The binder covered a strand edge and the largely hydrophobic helical surface beside it on a phage virion morphogenesis protein from Gammaproteobacteria. All structures and outcomes here were computed, so binding is a model's prediction and not a measurement.

Target sequence: MDLEQFARELSSAAASIATGLETSFHVIVKEIEETAKEEIGVYQPAYGPFDAWAPLAESTKADRVRRGYSKDEPLLRSGELRDSIQSEVMGLAAIVGTKSDIGLWQEVGTEHIPPRPFIGPVYLRKIDSLTELIGRAISRGFYVY

Starting 63-residue minibinder: MASDGYLYYVFLPDDSPEARREAEELIRRLLERNGLSDEDDIREALEEYRASDNPRQARLRFR

Backbone model:
Amino acid sequence: MDLEQFARELSSAAASIATGLETSFHVIVKEIEETAKEEIGVYQPAYGPFDAWAPLAESTKADRVRRGYSKDEPLLRSGELRDSIQSEVMGLAAIVGTKSDIGLWQEVGTEHIPPRPFIGPVYLRKIDSLTELIGRAISRGFYVY
Amino acid sequence: MASDGYLYYVFLPDDSPEARREAEELIRRLLERNGLSDEDDIREALEEYRASDNPRQARLRFR
């Protein structure tokens, strides 16, 4: 294989990888949104720099029952927070988030509310999936030859 | 009455000029969709994004 032929094959593989990454990016962003919605009401374990969700205080559990909600489903009352989670993708960028004040307080915490992040950890877990997809895209680009 | 802000993560597959331009357009759309169409507010949000330590996974809070 001469140098010019090698350069052309490398360019073809790079284009294939780029297309695969863009397609996988759209899928991963949608998975992040859906997973974040599914986490509402379910205690999350620690992951990376994110601590596990603290147990609801007993006073909080009592207040939830008094108001007619399930005793121990953190972040889930009427489902407004879950339903407010949205995503949008444009080319090589995406946004996942919520305009709910409760969502902001729970994700980052306040002086009085321990953080119960539901978006950040999902993205971090999906980085490993994206890394694997990049590796497969590179392999597929070269295996054709 | 006053909101503490919105929580949005901005995700980029790489840190290219094209990806950054698209992220800034998404931020602008987000602000307009939420009724924050004042150019000073938009400029402030874009400056916050540009100052982010990690523009590939920036967290934005609009107040």

The binder's first strand paired with the target's, with backbone hydrogen bonds from Leu7, Tyr9 and Phe11 to target Thr98, Val96 and Ala94, respectively. Its first helix lay across target Glu88 to Ile95, and its second strand reached target Leu104, Val108 and Tyr123. Each variant was compared with the parent sequence, the best design up to that point.

## Variant 1: Y6F and A23T

Together, Y6F and A23T left predicted affinity about the same. In the first strand, Phe6 kept the tyrosine's contact with target Lys99 and added Thr98. In the helix, Thr23 only grazed target Ala93, as alanine had. Neither mutation was kept.

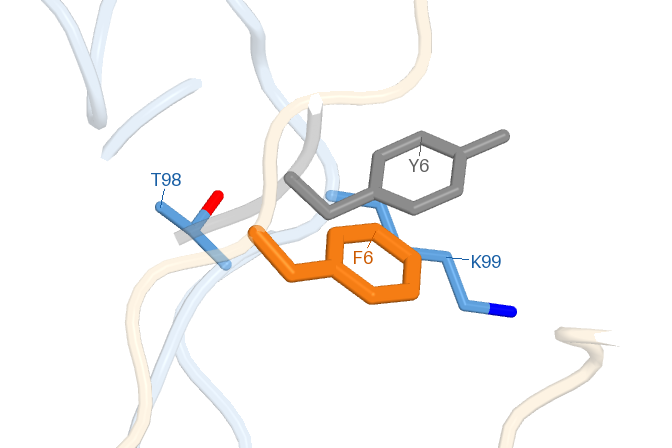
Y6F beside target Thr98 and Lys99, with the old side chain gray, the new one orange and target residues blue. In every panel, a dashed line is a polar contact in that particular model; the text goes by what most predictions agree on, which may be fewer bonds.

## Variant 2: L7K and L30D

With L7K and L30D, the binder was predicted to bind more weakly. Leu7 had rested against target Thr98, Leu104 and Glu107, and Leu30 against target Ile95. The variant could not be placed reliably, but charging two hydrophobic contacts was a plausible cause.

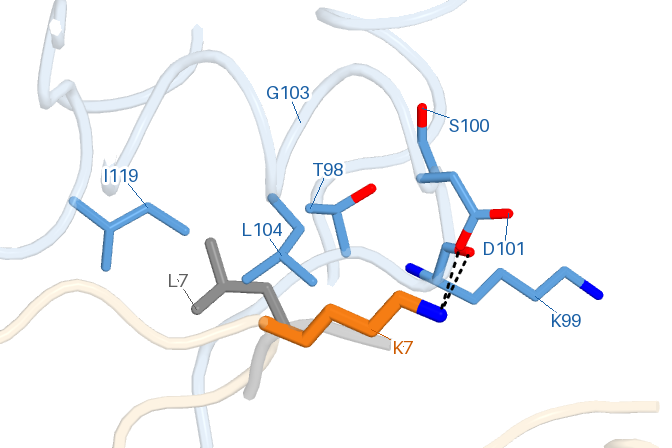
L7K near target Thr98, Asp101 and Leu104.

## Variant 3: V10R and A23N

V10R with A23N was expected to hurt. Val10 had brushed target Ala94 and Ile95, and Ala23 target Ala93. No dependable pose emerged; larger polar side chains may have fitted poorly between the binder and this nonpolar stretch.

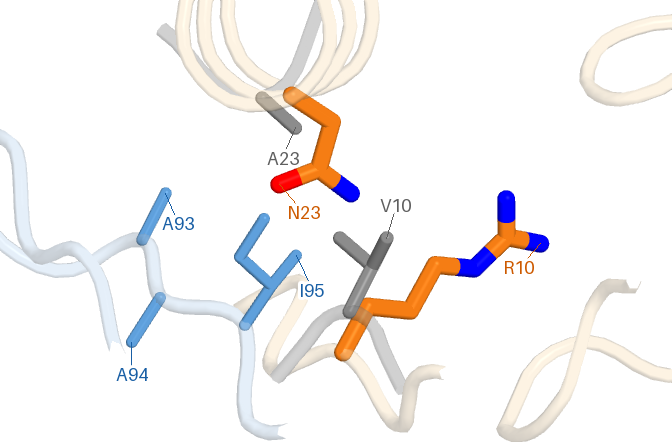
V10R and A23N near target Ala93, Ala94 and Ile95.

## Variant 4: Y6F

Y6F alone raised predicted affinity and became the parent sequence. The ring lay against target Lys99 with or without its hydroxyl, so the contacts did not explain the gain. In hindsight, A23T had probably offset it in the first variant.

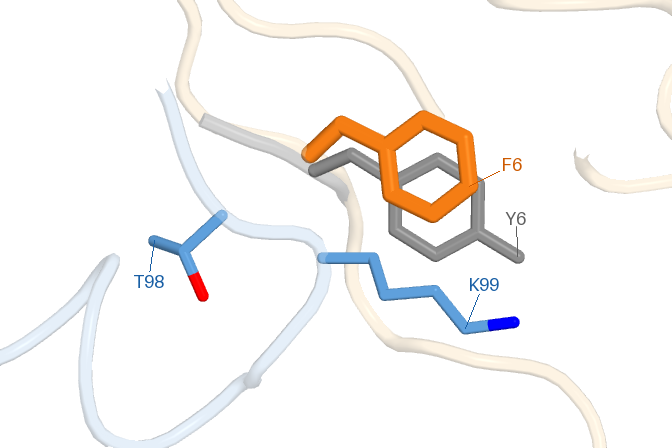
Y6F next to target Thr98 and Lys99.

## Variant 5: F6Y and R33K

Predicted affinity was lower with F6Y and R33K. Tyr6 still met target Lys99, and Lys33 preserved the arginine's salt bridge to target Glu88. Undoing Y6F could account for the loss, leaving the lysine's effect unknown.

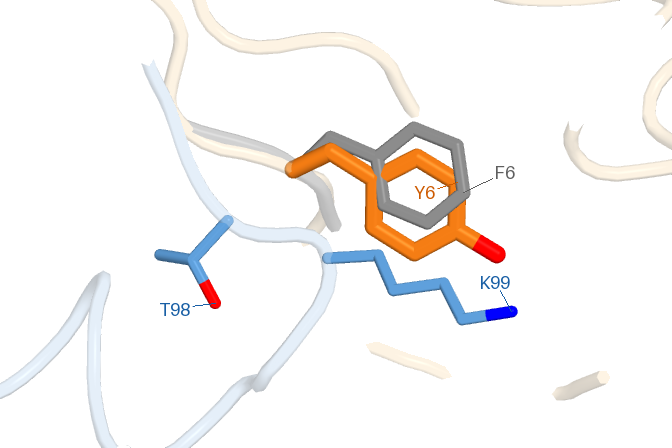
F6Y beside target Thr98 and Lys99.

## Variant 6: Y8P and Y9F

Y8P and Y9F gave far lower predicted affinity. Tyr8 had hydrogen-bonded to target Gln86 and covered Ile95 to Thr98, while Tyr9 had hydrogen-bonded to target Glu107 and contacted Ile119, Gly120 and Tyr123. Neither replacement could make those side-chain hydrogen bonds, and the variant's placement was uncertain.

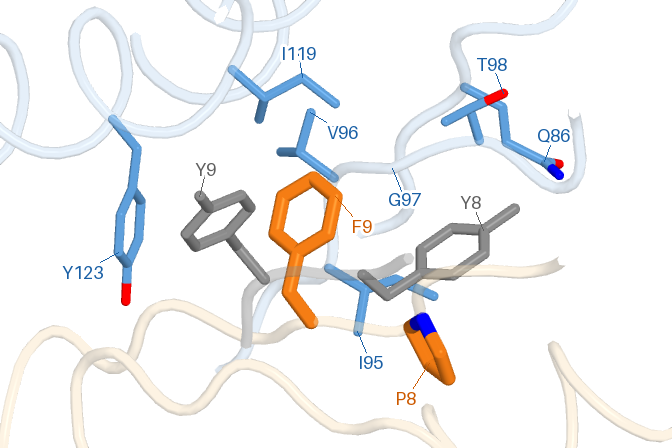
Y8P and Y9F, laid onto the earlier design's pose, near target Gln86, Val96, Ile119 and Tyr123.

## Variant 7: L26H and R29V

The helix mutations L26H and R29V were expected to hurt. His26 stayed near target Met90 but lost the leucine's contacts with Ala93 and Ala94. Val29 gave up both the salt bridge to target Glu88 and the contact with Met90. Either loss could have mattered.

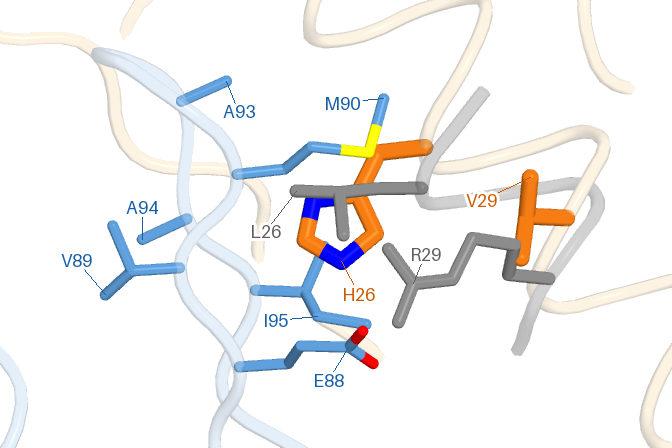
L26H and R29V facing target Glu88, Met90, Ala93 and Ala94.

## Variant 8: L7V

L7V was predicted to weaken binding. Valine retained the backbone hydrogen bond to target Thr98 and the contacts with Leu104 and Glu107. With the same partners, the shorter side chain perhaps filled the space less well.

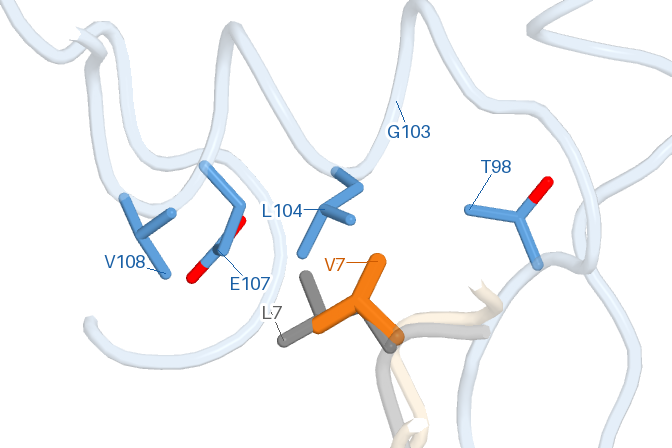
L7V near target Thr98, Leu104 and Glu107.

## Variant 9: Y8P

On its own, Y8P was predicted to bind far more weakly. No pose was trustworthy, but proline removed the ring that had spanned target Gln86 and Ile95 to Thr98, and probably distorted the pairing strand. This was enough to explain the earlier double mutant, leaving Y9F unresolved.

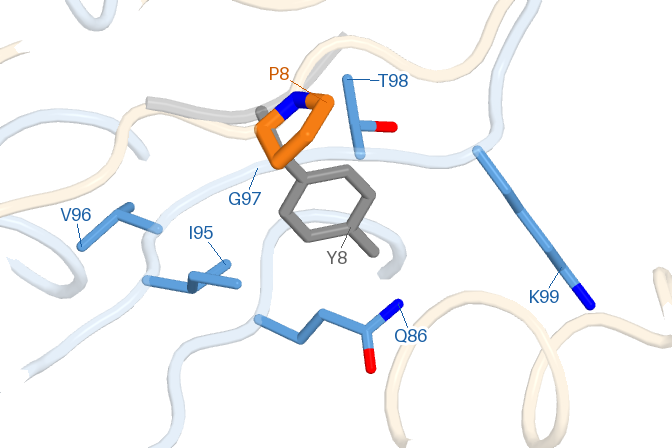
Y8P opposite target Gln86 and Ile95 to Lys99.

## Variant 10: P13L

P13L was expected to help, and it was carried forward. Just past the first strand, proline had touched target Phe25 and Leu92. Leucine kept both, reached target Leu21 and Glu22, and made a backbone hydrogen bond with Leu92. A free backbone amide and a longer hydrophobic side chain likely both contributed.

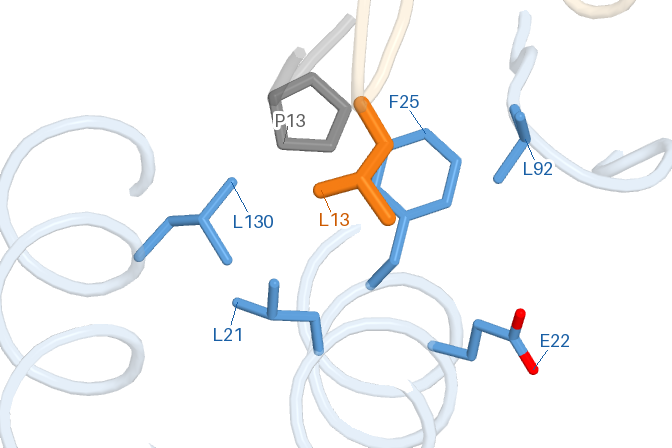
P13L among target Leu21, Glu22, Phe25, Leu92 and Leu130.

## Variant 11: F11L and L36R

The variant carrying F11L and L36R was predicted to bind more tightly and became the parent sequence. Position 11 kept its backbone bond to target Ala94 but exchanged Val96 and Tyr123 for Phe25 and Ile127. Binder Val10 gained a backbone hydrogen bond to target Tyr123. Loop position 36 made no lasting contact before or after, so a better leucine fit was plausible, though never tested alone.

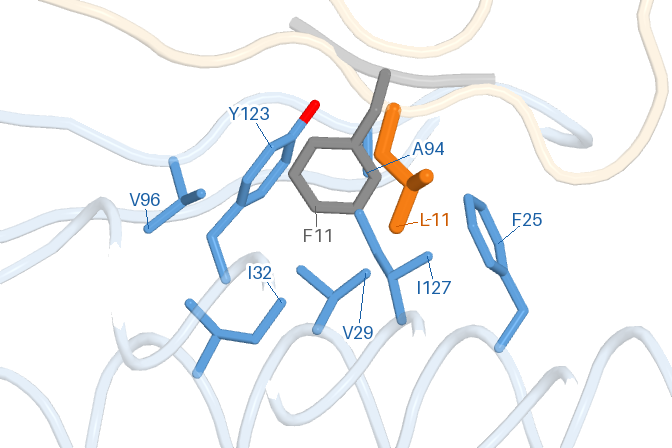
F11L among target Phe25, Val96, Tyr123 and Ile127.

## Variant 12: E22Q

E22Q made no real difference to predicted affinity and was not kept. Like glutamate, the binder's Gln22 lay against target Met90 and Gly91 and hydrogen-bonded to the Leu92 backbone, suggesting that the charge was dispensable.

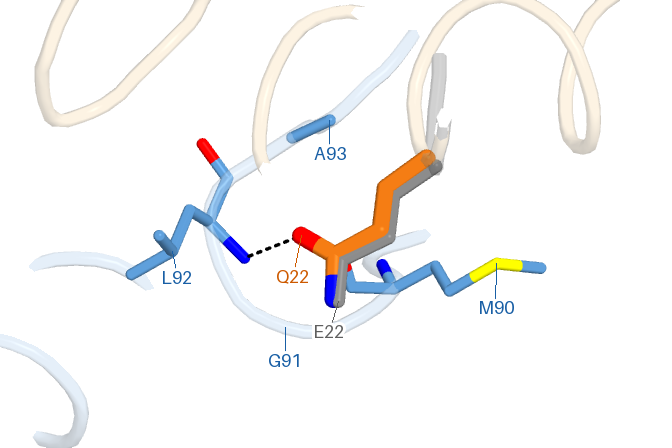
E22Q beside target Met90, Gly91 and Leu92.

## Variant 13: N54D and Q57S

Combining N54D and Q57S lowered predicted affinity. The pose shifted, and loop position 54, previously unengaged, hydrogen-bonded to target Ser139. In the second strand, Ser57 lost the glutamine's contact with target Ile127, and Arg61 left target Leu104. The new bond apparently did not compensate.

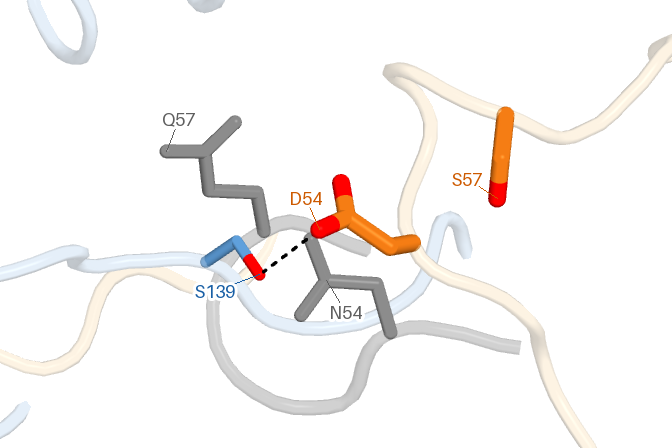
Q57S and N54D with target Ser139, the old binder laid onto the new pose.

## Variant 14: A23E

A23E was expected to hurt badly. Glutamate, like alanine, only skimmed target Ala93, but the pose moved, and binder Leu13, Gln57 and Arg61 lost contacts. A long, charged side chain probably suited this nonpolar spot poorly, consistent with the threonine and asparagine results.

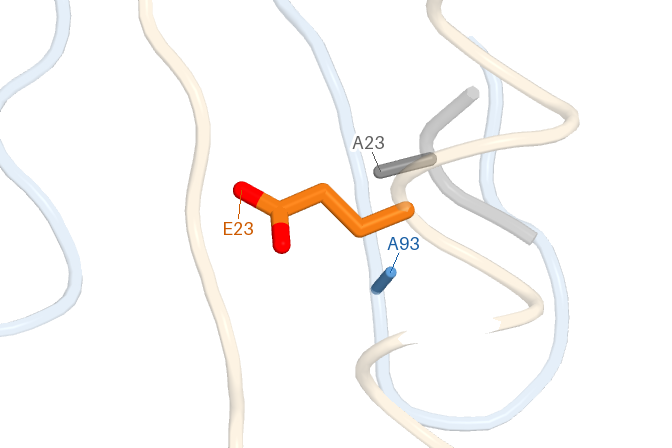
A23E next to target Ala93.

## Variant 15: L12A

Predicted affinity fell with L12A. Leucine had sat against target Ala93, whereas alanine made only glancing contact with it, Phe25 and Leu92. The end of the strand seemed to need the hydrophobic bulk.

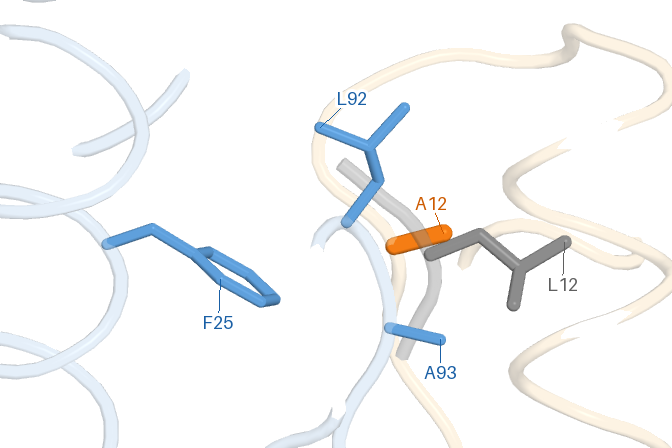
L12A near target Phe25, Leu92 and Ala93.

## Variant 16: D14E

With D14E, predicted binding was essentially unchanged, and the parent sequence stood. The longer loop side chain reached target Leu92, which aspartate had only brushed, while binder Asp4 lost its hydrogen bond to target Trp105.

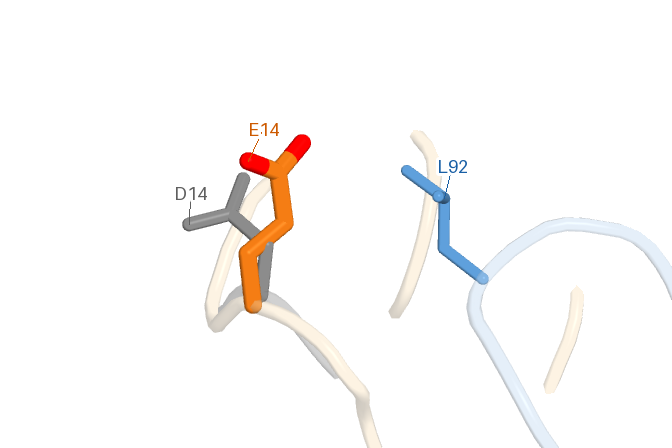
D14E beside target Leu92.

## Variant 17: L26W and R61A

L26W with R61A was predicted to bind much more weakly. Trp26 gained target Val89 but lost Ala94, and Ala61 scarcely reached target Leu104, where arginine had rested. Crowding under the helix or the shortened second-strand side chain could have been responsible.

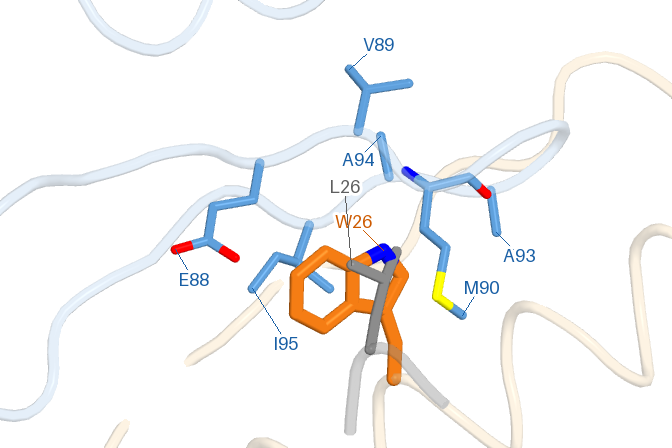
L26W against target Glu88 to Met90 and Ala93 to Ile95.

## Variant 18: G5Y

G5Y lowered predicted affinity. Glycine, in the N-terminal loop, had hardly met target Asp101 and Leu104; Tyr5 made a backbone hydrogen bond to the former and lay against the latter. However, binder Asp4 lost its bond to target Trp105, and Leu13 its contact with target Glu22, so the ring may have disturbed the fit.

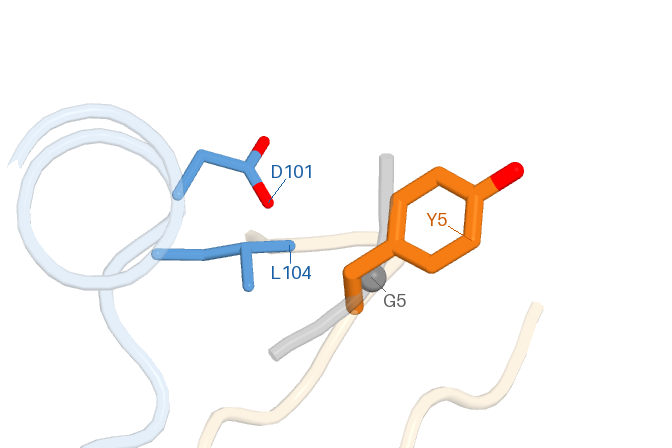
G5Y near target Asp101 and Leu104.

## Variant 19: G5P and D14V

G5P and D14V raised predicted affinity, and both were kept. Pro5 settled against target Asp101, Leu104 and Trp105, while Val14 lost the aspartate's faint contact with target Leu92. Asp4's bond to target Trp105 disappeared here too, so that loss alone was unlikely to explain G5Y. Compact, rigid proline may have suited this patch, but the two mutations were not separated.

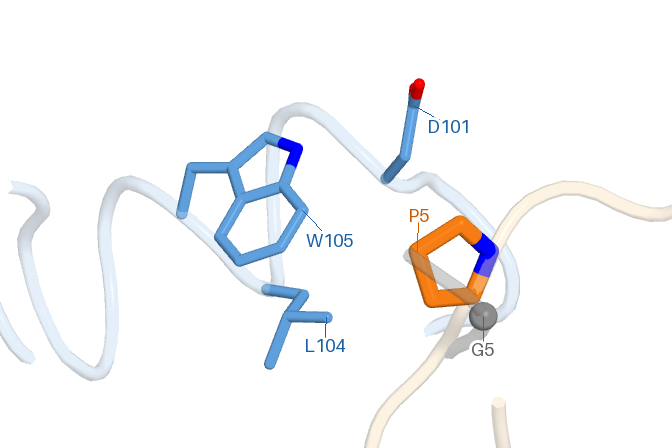
G5P against target Asp101, Leu104 and Trp105.

## What the target wants

The last variant was the best overall, carrying G5P, Y6F, F11L, P13L, D14V and L36R. It was predicted to bind far more tightly than the start, with a confidently modelled interface.

Final sequence: MASDPFLYYVLLLVDSPEARREAEELIRRLLERNGRSDEDDIREALEEYRASDNPRQARLRFR

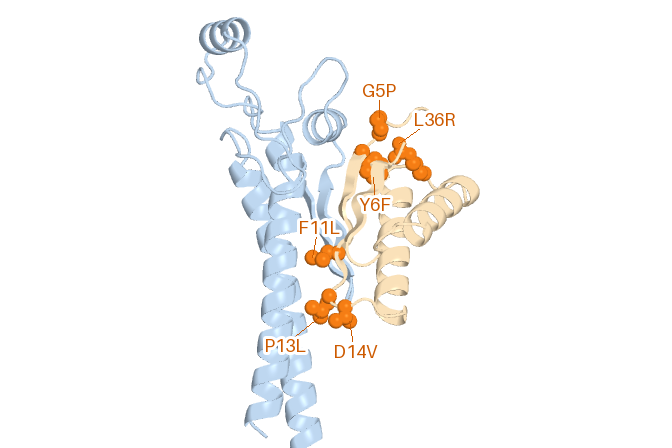
The final complex, with the target pale blue, the binder pale orange and the side chains that differ from the start as orange spheres.

The predictions favored an unbroken binder strand paired with target Leu92 to Thr98 and lined with hydrophobic side chains. They preferred phenylalanine to tyrosine at 6, leucine at 7 and 12, and tyrosine to proline at 8, while Tyr9 reached target Glu107. Leucine at 13 suited the patch around target Leu21, Phe25 and Leu92. Leu11 and Pro5 also looked favorable, though each arrived with a second mutation.

In the helix, the predictions favored alanine at 23 and accepted glutamate or glutamine at 22. Paired mutations gave weaker support for keeping Leu26 and Leu30 over the target's strands, Arg29 by target Met90, Gln57 by target Ile127 and Arg61 by target Leu104. They argued against proline within the pairing strand, a bulky ring at 5, trimming the leucines at 7 or 12, and adding charge against nonpolar target surface, most clearly at 23.